# Side-chain changes in a minibinder against an OmpA family protein

The target was an OmpA family protein from Betaproteobacteria.

Target sequence: MTPGDEIRGVASASPSPSNDLADKVKGLNLEVVIAVGHTDSVGSDAYNEKLSVKRSEAVKAYLADKGIDASKIYTEGKGEKQPVADNKSADGRAQNRRVEIEVVGTRAK

Starting binder sequence: NKKKKKKKRQIFLEQAKRSIEMAAKTAKKYRLSPSEIKFLFDITLIQIRVDFNALLEELGDDDEEDYEEFRRELPSILLFGQKIMNSL

Predicted starting complex, target first:
Amino acid sequence: MTPGDEIRGVASASPSPSNDLADKVKGLNLEVVIAVGHTDSVGSDAYNEKLSVKRSEAVKAYLADKGIDASKIYTEGKGEKQPVADNKSADGRAQNRRVEIEVVGTRAK
Amino acid sequence: NKKKKKKKRQIFLEQAKRSIEMAAKTAKKYRLSPSEIKFLFDITLIQIRVDFNALLEELGDDDEEDYEEFRRELPSILLFGQKIMNSL
Repeated sequence: MTPGDEIRGVASASPSPSNDLADKVKGLNLEVVIAVGHTDSVGSDAYNEKLSVKRSEAVKAYLADKGIDASKIYTEGKGEKQPVADNKSADGRAQNRRVEIEVVGTRAK
Repeated sequence: NKKKKKKKRQIFLEQAKRSIEMAAKTAKKYRLSPSEIKFLFDITLIQIRVDFNALLEELGDDDEEDYEEFRRELPSILLFGQKIMNSL
């Protein structure tokens, strides 16, 4: 079995179109979708961990509404621990406030 | 206290607007298609709703006027996001 395409989305900085994702997985033997929530560094670690989970769960609900099998969608929250931009600037914090979406599967033939 | 809660609400509103503006910058920088723009903004607005509800729960409703005033801010933010998206 060959691993499928991996798709990552950053809600505030890097797009992963839902229409494209839903269309791309239509004929795919989909194995897993992982929605990983992230925050900026403002607030406590505990607060941000909970918030990041809530974000990923809301994104899971959105993806399920778009037709992705909910039983294959998993959620994680990483709080503020995996920044992709500088938390010292407002623009960097906006980029860190995101949900990354990973898709693993194989194309059906 | 009440002054500290009001400041947290204002910071949230400013952060939400900045997230929407960042989404617009991303759409322009990468020349996203209409469907990619819609997805990006859908995710951005979902994040804002989640953050809003989390803050609402944190600050509570001990002053019902302030609580309801803040609750009314969400439609304004969502409308701002929709306007920005439609301008792209």

All structures and binding outcomes described here were predicted by computation, and none came from an assay.

## The target's arginines and the loop around Pro15

The first variant put arginine in place of Gln15 in the binder's helix 1 and leucine in place of Gln47 in helix 2, and predicted affinity fell sharply. Arg15 formed a salt bridge with target Asp40 but lay close to the positive charges of target Arg55 and Arg97. Leu47 rested against target Arg55, Arg98 and Val99, giving up glutamine's hydrogen bond to the Arg98 backbone. Charge repulsion may have contributed, although the mutations were not separated. The starting design remained the current lead.

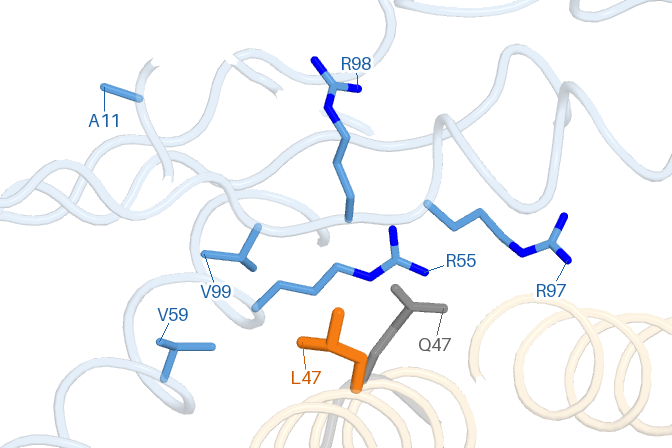
Leucine in place of Gln47, with the old side chain gray, the new one orange and target residues, including Arg55, Arg98 and Val99, blue. These views use one predicted model apiece and draw its polar contacts as dashes; the discussion ignores those that don't recur across predictions.

Histidine in place of Leu40, in helix 2, gave a predicted gain and was carried forward. Leucine had only grazed target Pro15, and histidine made similarly light contact with target Ser12 and Ala13. A more polar side chain may suit this loop, but such sparse contacts did not establish why.

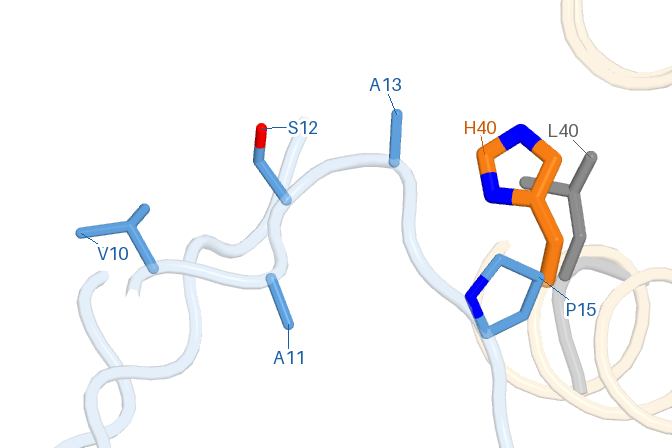
Histidine in place of Leu40, with target Ser12, Ala13 and Pro15.

With aspartate in place of Phe39 and asparagine in place of Asp51, both in helix 2, predicted binding was much weaker. The variant could not be placed reliably on the target. In the current lead, Phe39 had lain against target Tyr62, Ile101 and the loop from Ser14 to Pro17, while Asp51 had paired with target Arg55. Removing either the aromatic ring or the salt bridge could have been responsible.

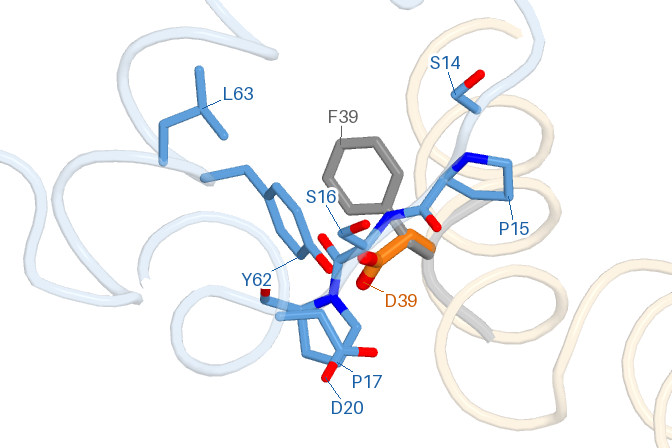
Aspartate in place of Phe39, superimposed on the current lead's pose, with target Pro15, Pro17 and Tyr62.

Lysine in place of Met22, in helix 1, together with tyrosine in place of Phe39 produced a large predicted loss. Position 22 exchanged target Asp91 for Gln95. Tyr39 kept target Tyr62 but left the loop and Ile101 for Ile7 and Leu21, and binder Ser19, Ser35 and Gln47 lost their hydrogen bonds to the target. The added hydroxyl may have fitted poorly in a largely nonpolar site, though lysine could also have contributed.

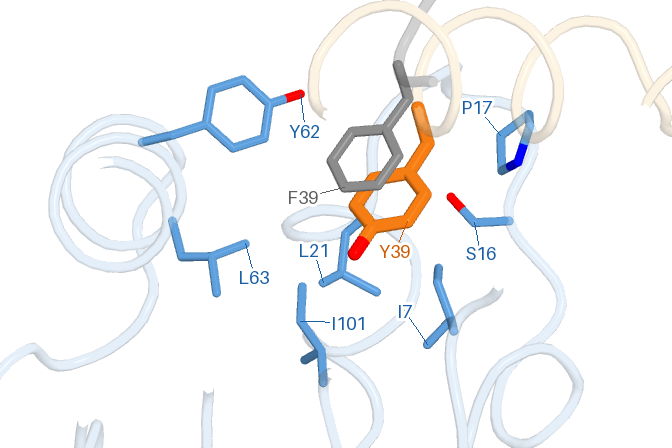
Tyrosine in place of Phe39, with target Ile7, Leu21 and Tyr62.

## The target helix from Tyr47 to Tyr62

Predicted affinity was essentially unchanged by methionine in place of Gln47 and alanine in place of Val50, both in helix 2. Met47 added packing against target Arg55 but lacked the hydrogen bond that glutamine made to the target's Val99 backbone in the current lead. The small Ala50 scarcely reached target Lys54 and Arg55, where valine had packed. These effects may have cancelled, and neither mutation was kept.

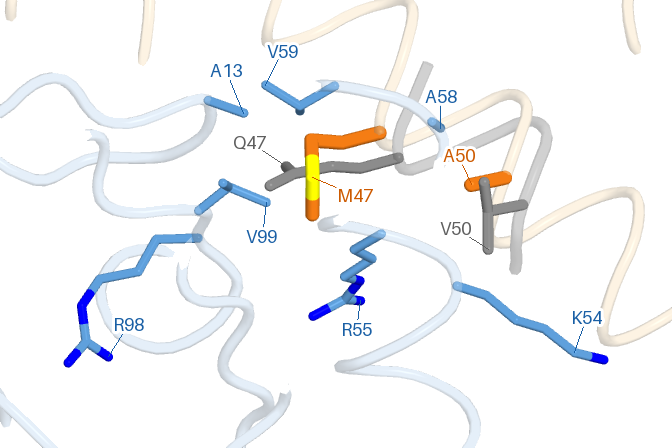
Methionine in place of Gln47 and alanine in place of Val50, with target Lys54, Arg55, Arg98 and Val99.

Phenylalanine in place of Ala54, farther along helix 2, was computed to be neutral and was not retained. Alanine had just brushed target Tyr47 and Leu51, whereas the ring lay against both, as well as Lys50 and Lys54. However, the salt bridge from binder Glu57 to target Lys54 and the hydrogen bond from binder Ser35 to target Asp20 disappeared, possibly offsetting the added packing.

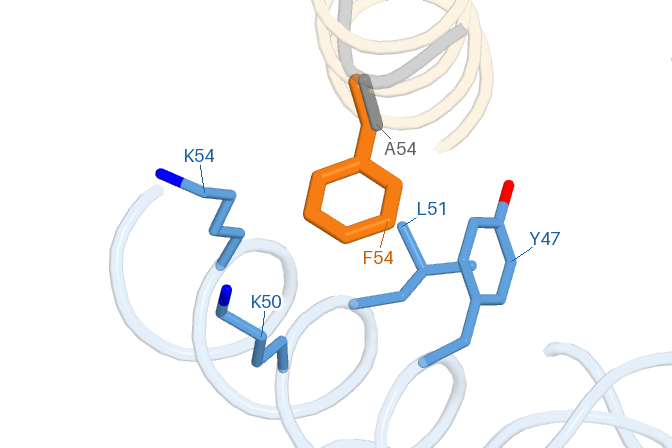
Phenylalanine in place of Ala54, with target Tyr47, Lys50, Leu51 and Lys54.

Tyrosine in place of Arg18 in helix 1, combined with arginine in place of Glu57 in helix 2, was predicted to weaken binding. Tyr18 traded a salt bridge with target Asp91 for a backbone hydrogen bond and packing on Asp91 and Ala94. Arg57 put a positive charge beside target Lys54, glutamate's former partner, and the binder shifted. The loss of both ion pairs offered a plausible explanation.

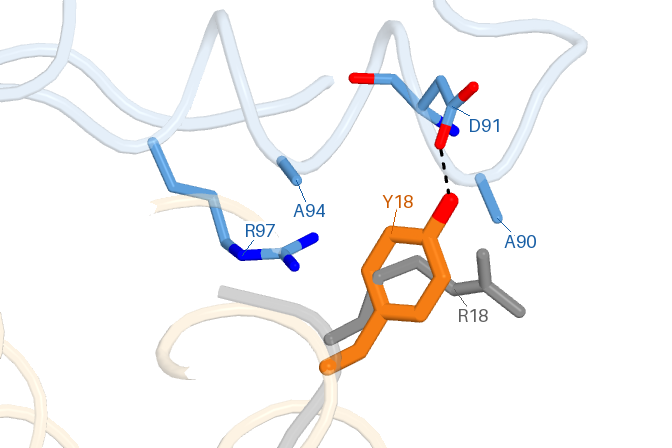
Tyrosine in place of Arg18, with target Ala90, Asp91 and Ala94.

A variant with tyrosine in place of Gln15 and leucine in place of Ile46 was computed to be strongly unfavorable. Tyr15 still lay against target Arg97, and Leu46, in helix 2, added target Val59 to its contacts with Ala58 and Tyr62. Elsewhere, binder Ile43 lost Val59, and binder Ser35 and Gln47 lost hydrogen bonds, suggesting that one or both new shapes disturbed the wider fit.

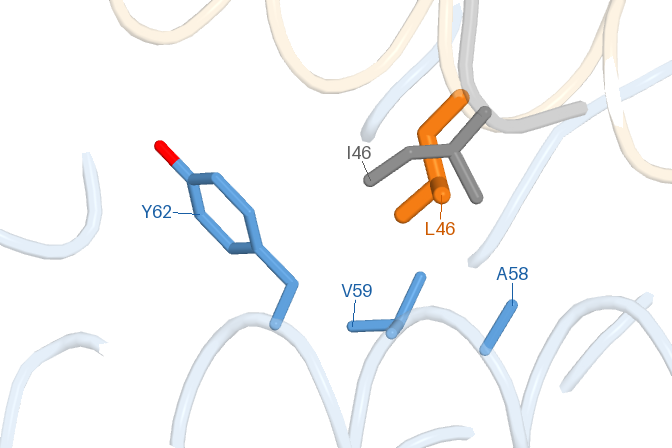
Leucine in place of Ile46, with target Ala58, Val59 and Tyr62.

## The surfaces around target Arg97 and Tyr62

Predicted affinity rose with glutamate in place of Arg18 and arginine in place of Leu79, and both joined His40 in the current lead. Reversing the charge at position 18 moved its salt bridge from target Asp91 to Arg97, while binder Phe39 gained contact with target Asn19. Position 79, in helix 3, had no consistent target contact before or after. Glu18 thus offered the more direct explanation, but its effect was not isolated.

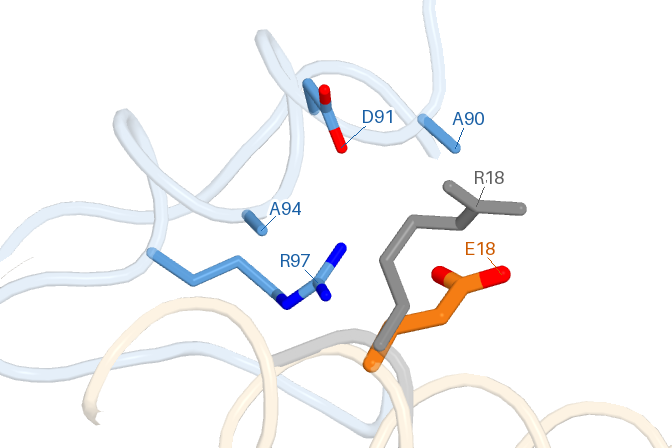
Glutamate in place of Arg18, with target Asp91 and Arg97.

Glutamine in place of Thr26 in helix 1 and phenylalanine in place of Leu55 in helix 2 left predicted binding about the same, and neither was adopted. Gln26 just reached target Gln95, and position 55 stayed at the fringe of target Tyr47. As the binder shifted, its Glu58 met Tyr47, while its Gln15 and Phe39 lost packing on target Arg97 and Asn19, respectively.

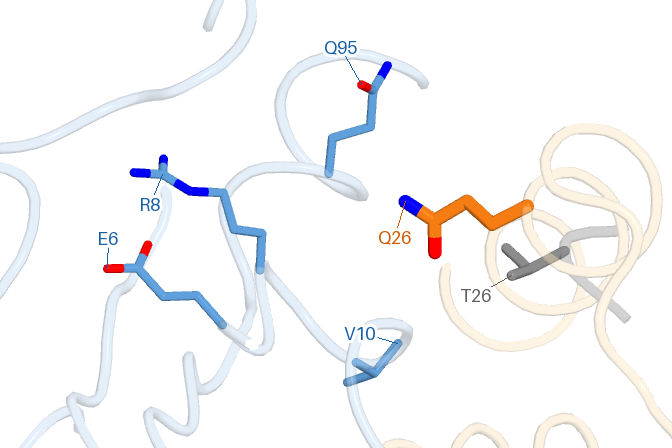
Glutamine in place of Thr26, with target Glu6, Arg8, Val10 and Gln95.

Leucine in place of Gln15 with histidine in place of Phe39 brought a large predicted loss. Leu15 stayed against target Arg97 without glutamine's backbone hydrogen bond. Phe39 had been surrounded by target residues including Leu21, Tyr62, Leu63 and Ile101, but His39 retained only Ser18, and the binder moved. The smaller, more polar ring probably filled this hydrophobic site poorly.

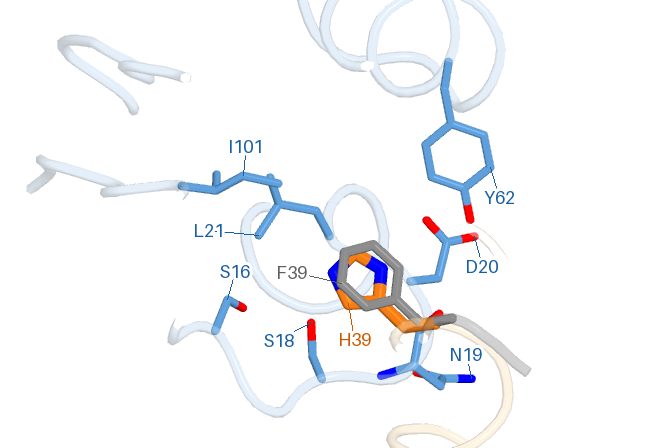
Histidine in place of Phe39, with target Ser18, Leu21, Tyr62 and Ile101.

Histidine in place of Met22 and leucine in place of Gln47 made little difference to predicted affinity, so the current lead stood. His22 kept methionine's contacts with target Ala94 and Gln95 and hydrogen-bonded to Asp91. Leu47 extended the packing from target Arg55 to Arg98 and Val99. The binder shifted, and the extra contacts yielded no net advantage.

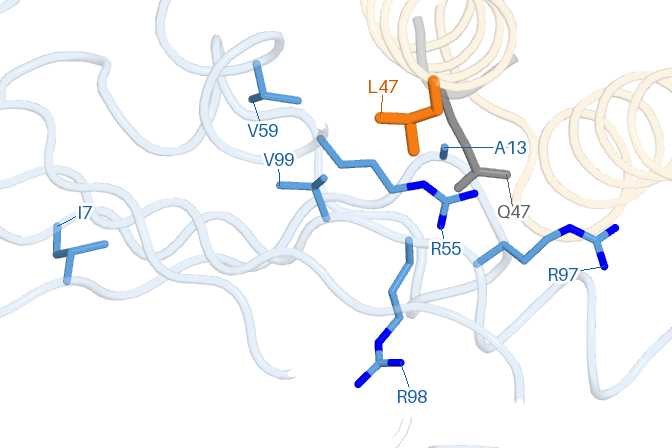
Leucine in place of Gln47, with target Arg55, Arg98 and Val99.

With methionine in place of Gln15 and glutamate in place of Ser35, predicted binding held steady, and neither was carried forward. Met15 preserved both the packing and the backbone hydrogen bond with target Arg97, suggesting that glutamine's side-chain amide was dispensable. Glu35, early in helix 2, only skimmed target Asp20, as serine had.

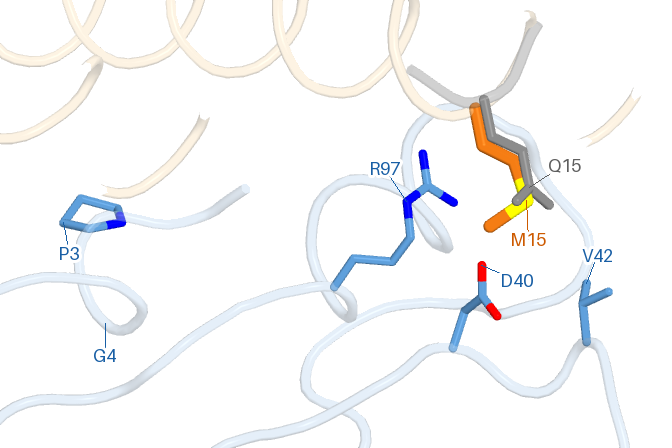
Methionine in place of Gln15, with target Asp40, Val42 and Arg97.

Isoleucine in place of Asp42 and methionine in place of Leu55, both in helix 2, were computed to be unfavorable together. Ile42 still touched target Tyr62 but could not reproduce aspartate's hydrogen bond to it, while Met55 remained marginal to target Tyr47. The binder moved, and its Ile43 also lost Tyr62. The hydrogen bond may have helped to position the helix.

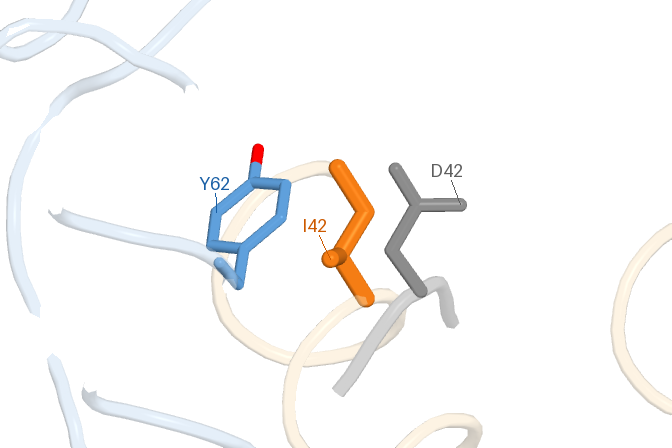
Isoleucine in place of Asp42, with target Tyr62.

Predicted affinity fell with valine in place of Phe12 and arginine in place of Gln15, both in helix 1. Neither residue at position 12 made lasting contact with the target. Arg15 kept the backbone hydrogen bond to target Arg97 and reached Val42, but brought like charges together, and the binder shifted. Either repulsion from Arg97 or altered packing within the binder could have accounted for the result.

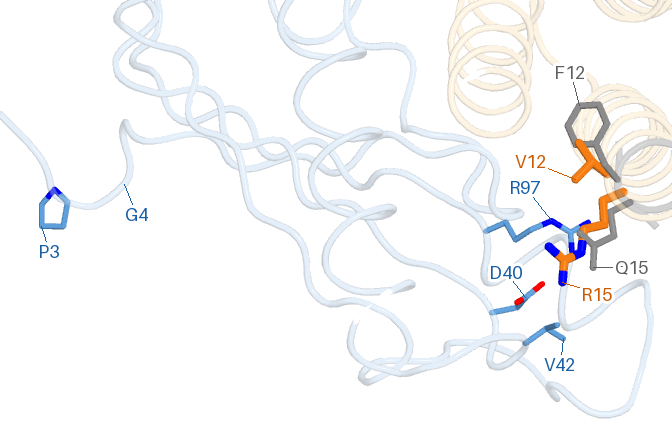
Arginine in place of Gln15 and valine in place of Phe12, with target Val42 and Arg97.

## The target strand at Arg98 and the loop at Ser12

Aspartate in place of Ser19 and methionine in place of Gln47 were together predicted to strengthen binding, and this variant became the current lead. In helix 1, Asp19 converted a hydrogen bond with target Arg97 into a salt bridge, although binder Gln15 lost its backbone hydrogen bond there. Where glutamine had packed only on target Arg55, the flexible, nonpolar Met47 also reached Arg97, Arg98 and Val99. Binder Tyr30 gained contact with target Pro15. Charge pairing and broader packing may both have helped.

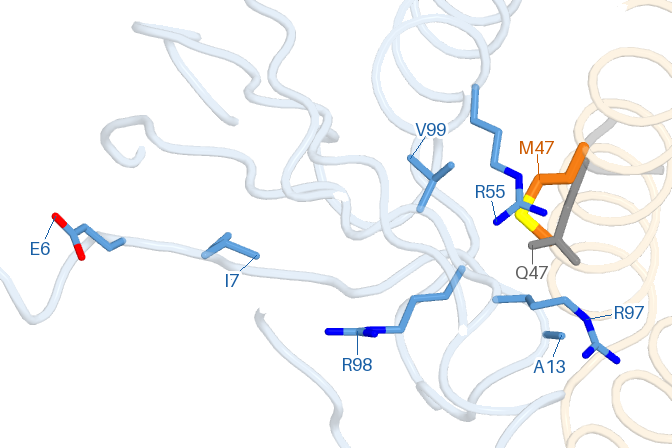
Methionine in place of Gln47, with target Arg55, Arg97, Arg98 and Val99.

Proline in place of Asp19 and tyrosine in place of His40 made predicted binding far weaker. Pro19 lost the salt bridge to target Arg97 and may have distorted helix 1, since binder Gln15 and Met22 also lost contacts as the binder moved. His40 had by then packed against target Ser12 and Ala13 and hydrogen-bonded to the Ser12 backbone, whereas the larger tyrosine touched the loop only lightly.

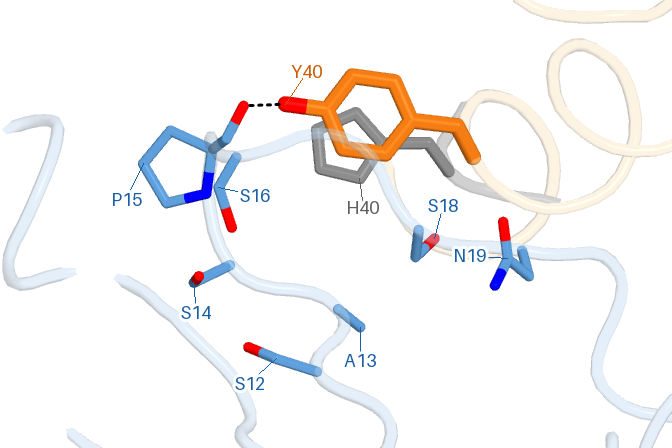
Tyrosine in place of His40, with the target loop from Ser12 to Ser16.

Arginine in place of Gln15 with isoleucine in place of His40 produced no appreciable change in predicted affinity, and neither was kept. Like glutamine, Arg15 packed against target Arg97, despite the like charge. Ile40 lost the hydrogen bond to target Ser12, and binder Phe39 lost target Leu63. New contacts from binder Met22 and Ile43 to target Pro15 and Ala13, respectively, may have compensated.

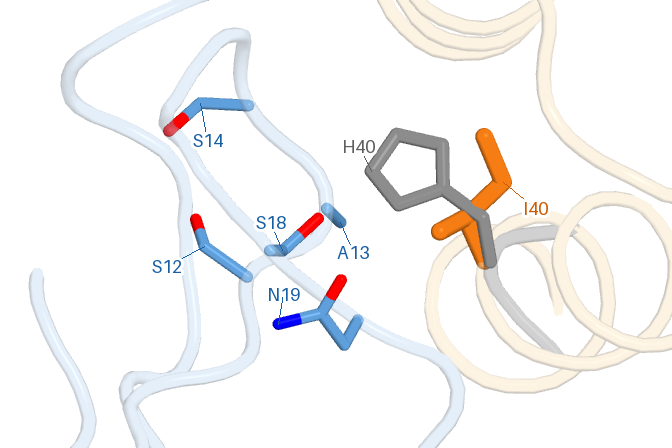
Isoleucine in place of His40, with target Ser12 and Ala13.

## The interface as a whole

The best design carried glutamate in place of Arg18, aspartate in place of Ser19, histidine in place of Leu40, methionine in place of Gln47 and arginine in place of Leu79. Its predicted binding was much stronger than that of the starting design, and its interface was modelled with confidence.

Final binder sequence: NKKKKKKKRQIFLEQAKEDIEMAAKTAKKYRLSPSEIKFHFDITLIMIRVDFNALLEELGDDDEEDYEEFRRELPSILRFGQKIMNSL

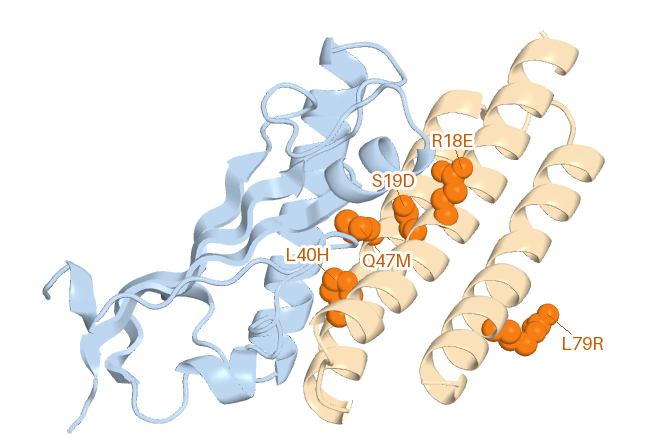
The final complex, with the target pale blue, the binder pale orange and side chains that differ from the start as orange spheres.

On helix 1, the predictions favored acidic side chains at binder positions 18 and 19, both paired with target Arg97, although each arrived alongside another mutation. Binder Met22 and Lys25 complemented them by packing against and pairing with target Asp91, respectively.

On helix 2, they favored a nonpolar face: Phe39 among target Leu21, Tyr62, Leu63 and Ile101, binder Ile43, Ile46 and Val50 along the target helix, and binder Met47 against the adjoining strand. Polar contacts bordered this face, with binder Asp42, Asp51 and Glu57 meeting target Tyr62, Arg55 and Lys54, respectively. Binder His40 was the only mutation to give a predicted gain alone, though isoleucine there was tolerated in one pairing.

The predictions argued against replacing binder Phe39, since every variant that did so, always with a second mutation, showed a large predicted loss. They also disfavored variants with proline at position 19 or without the acids at positions 42, 51 or 57. Arginine at position 15, beside target Arg97, accompanied two predicted losses and was tolerated only in a variant that also held Asp19 and Ile40. Added bulk at binder positions 54 and 55 brought no predicted benefit.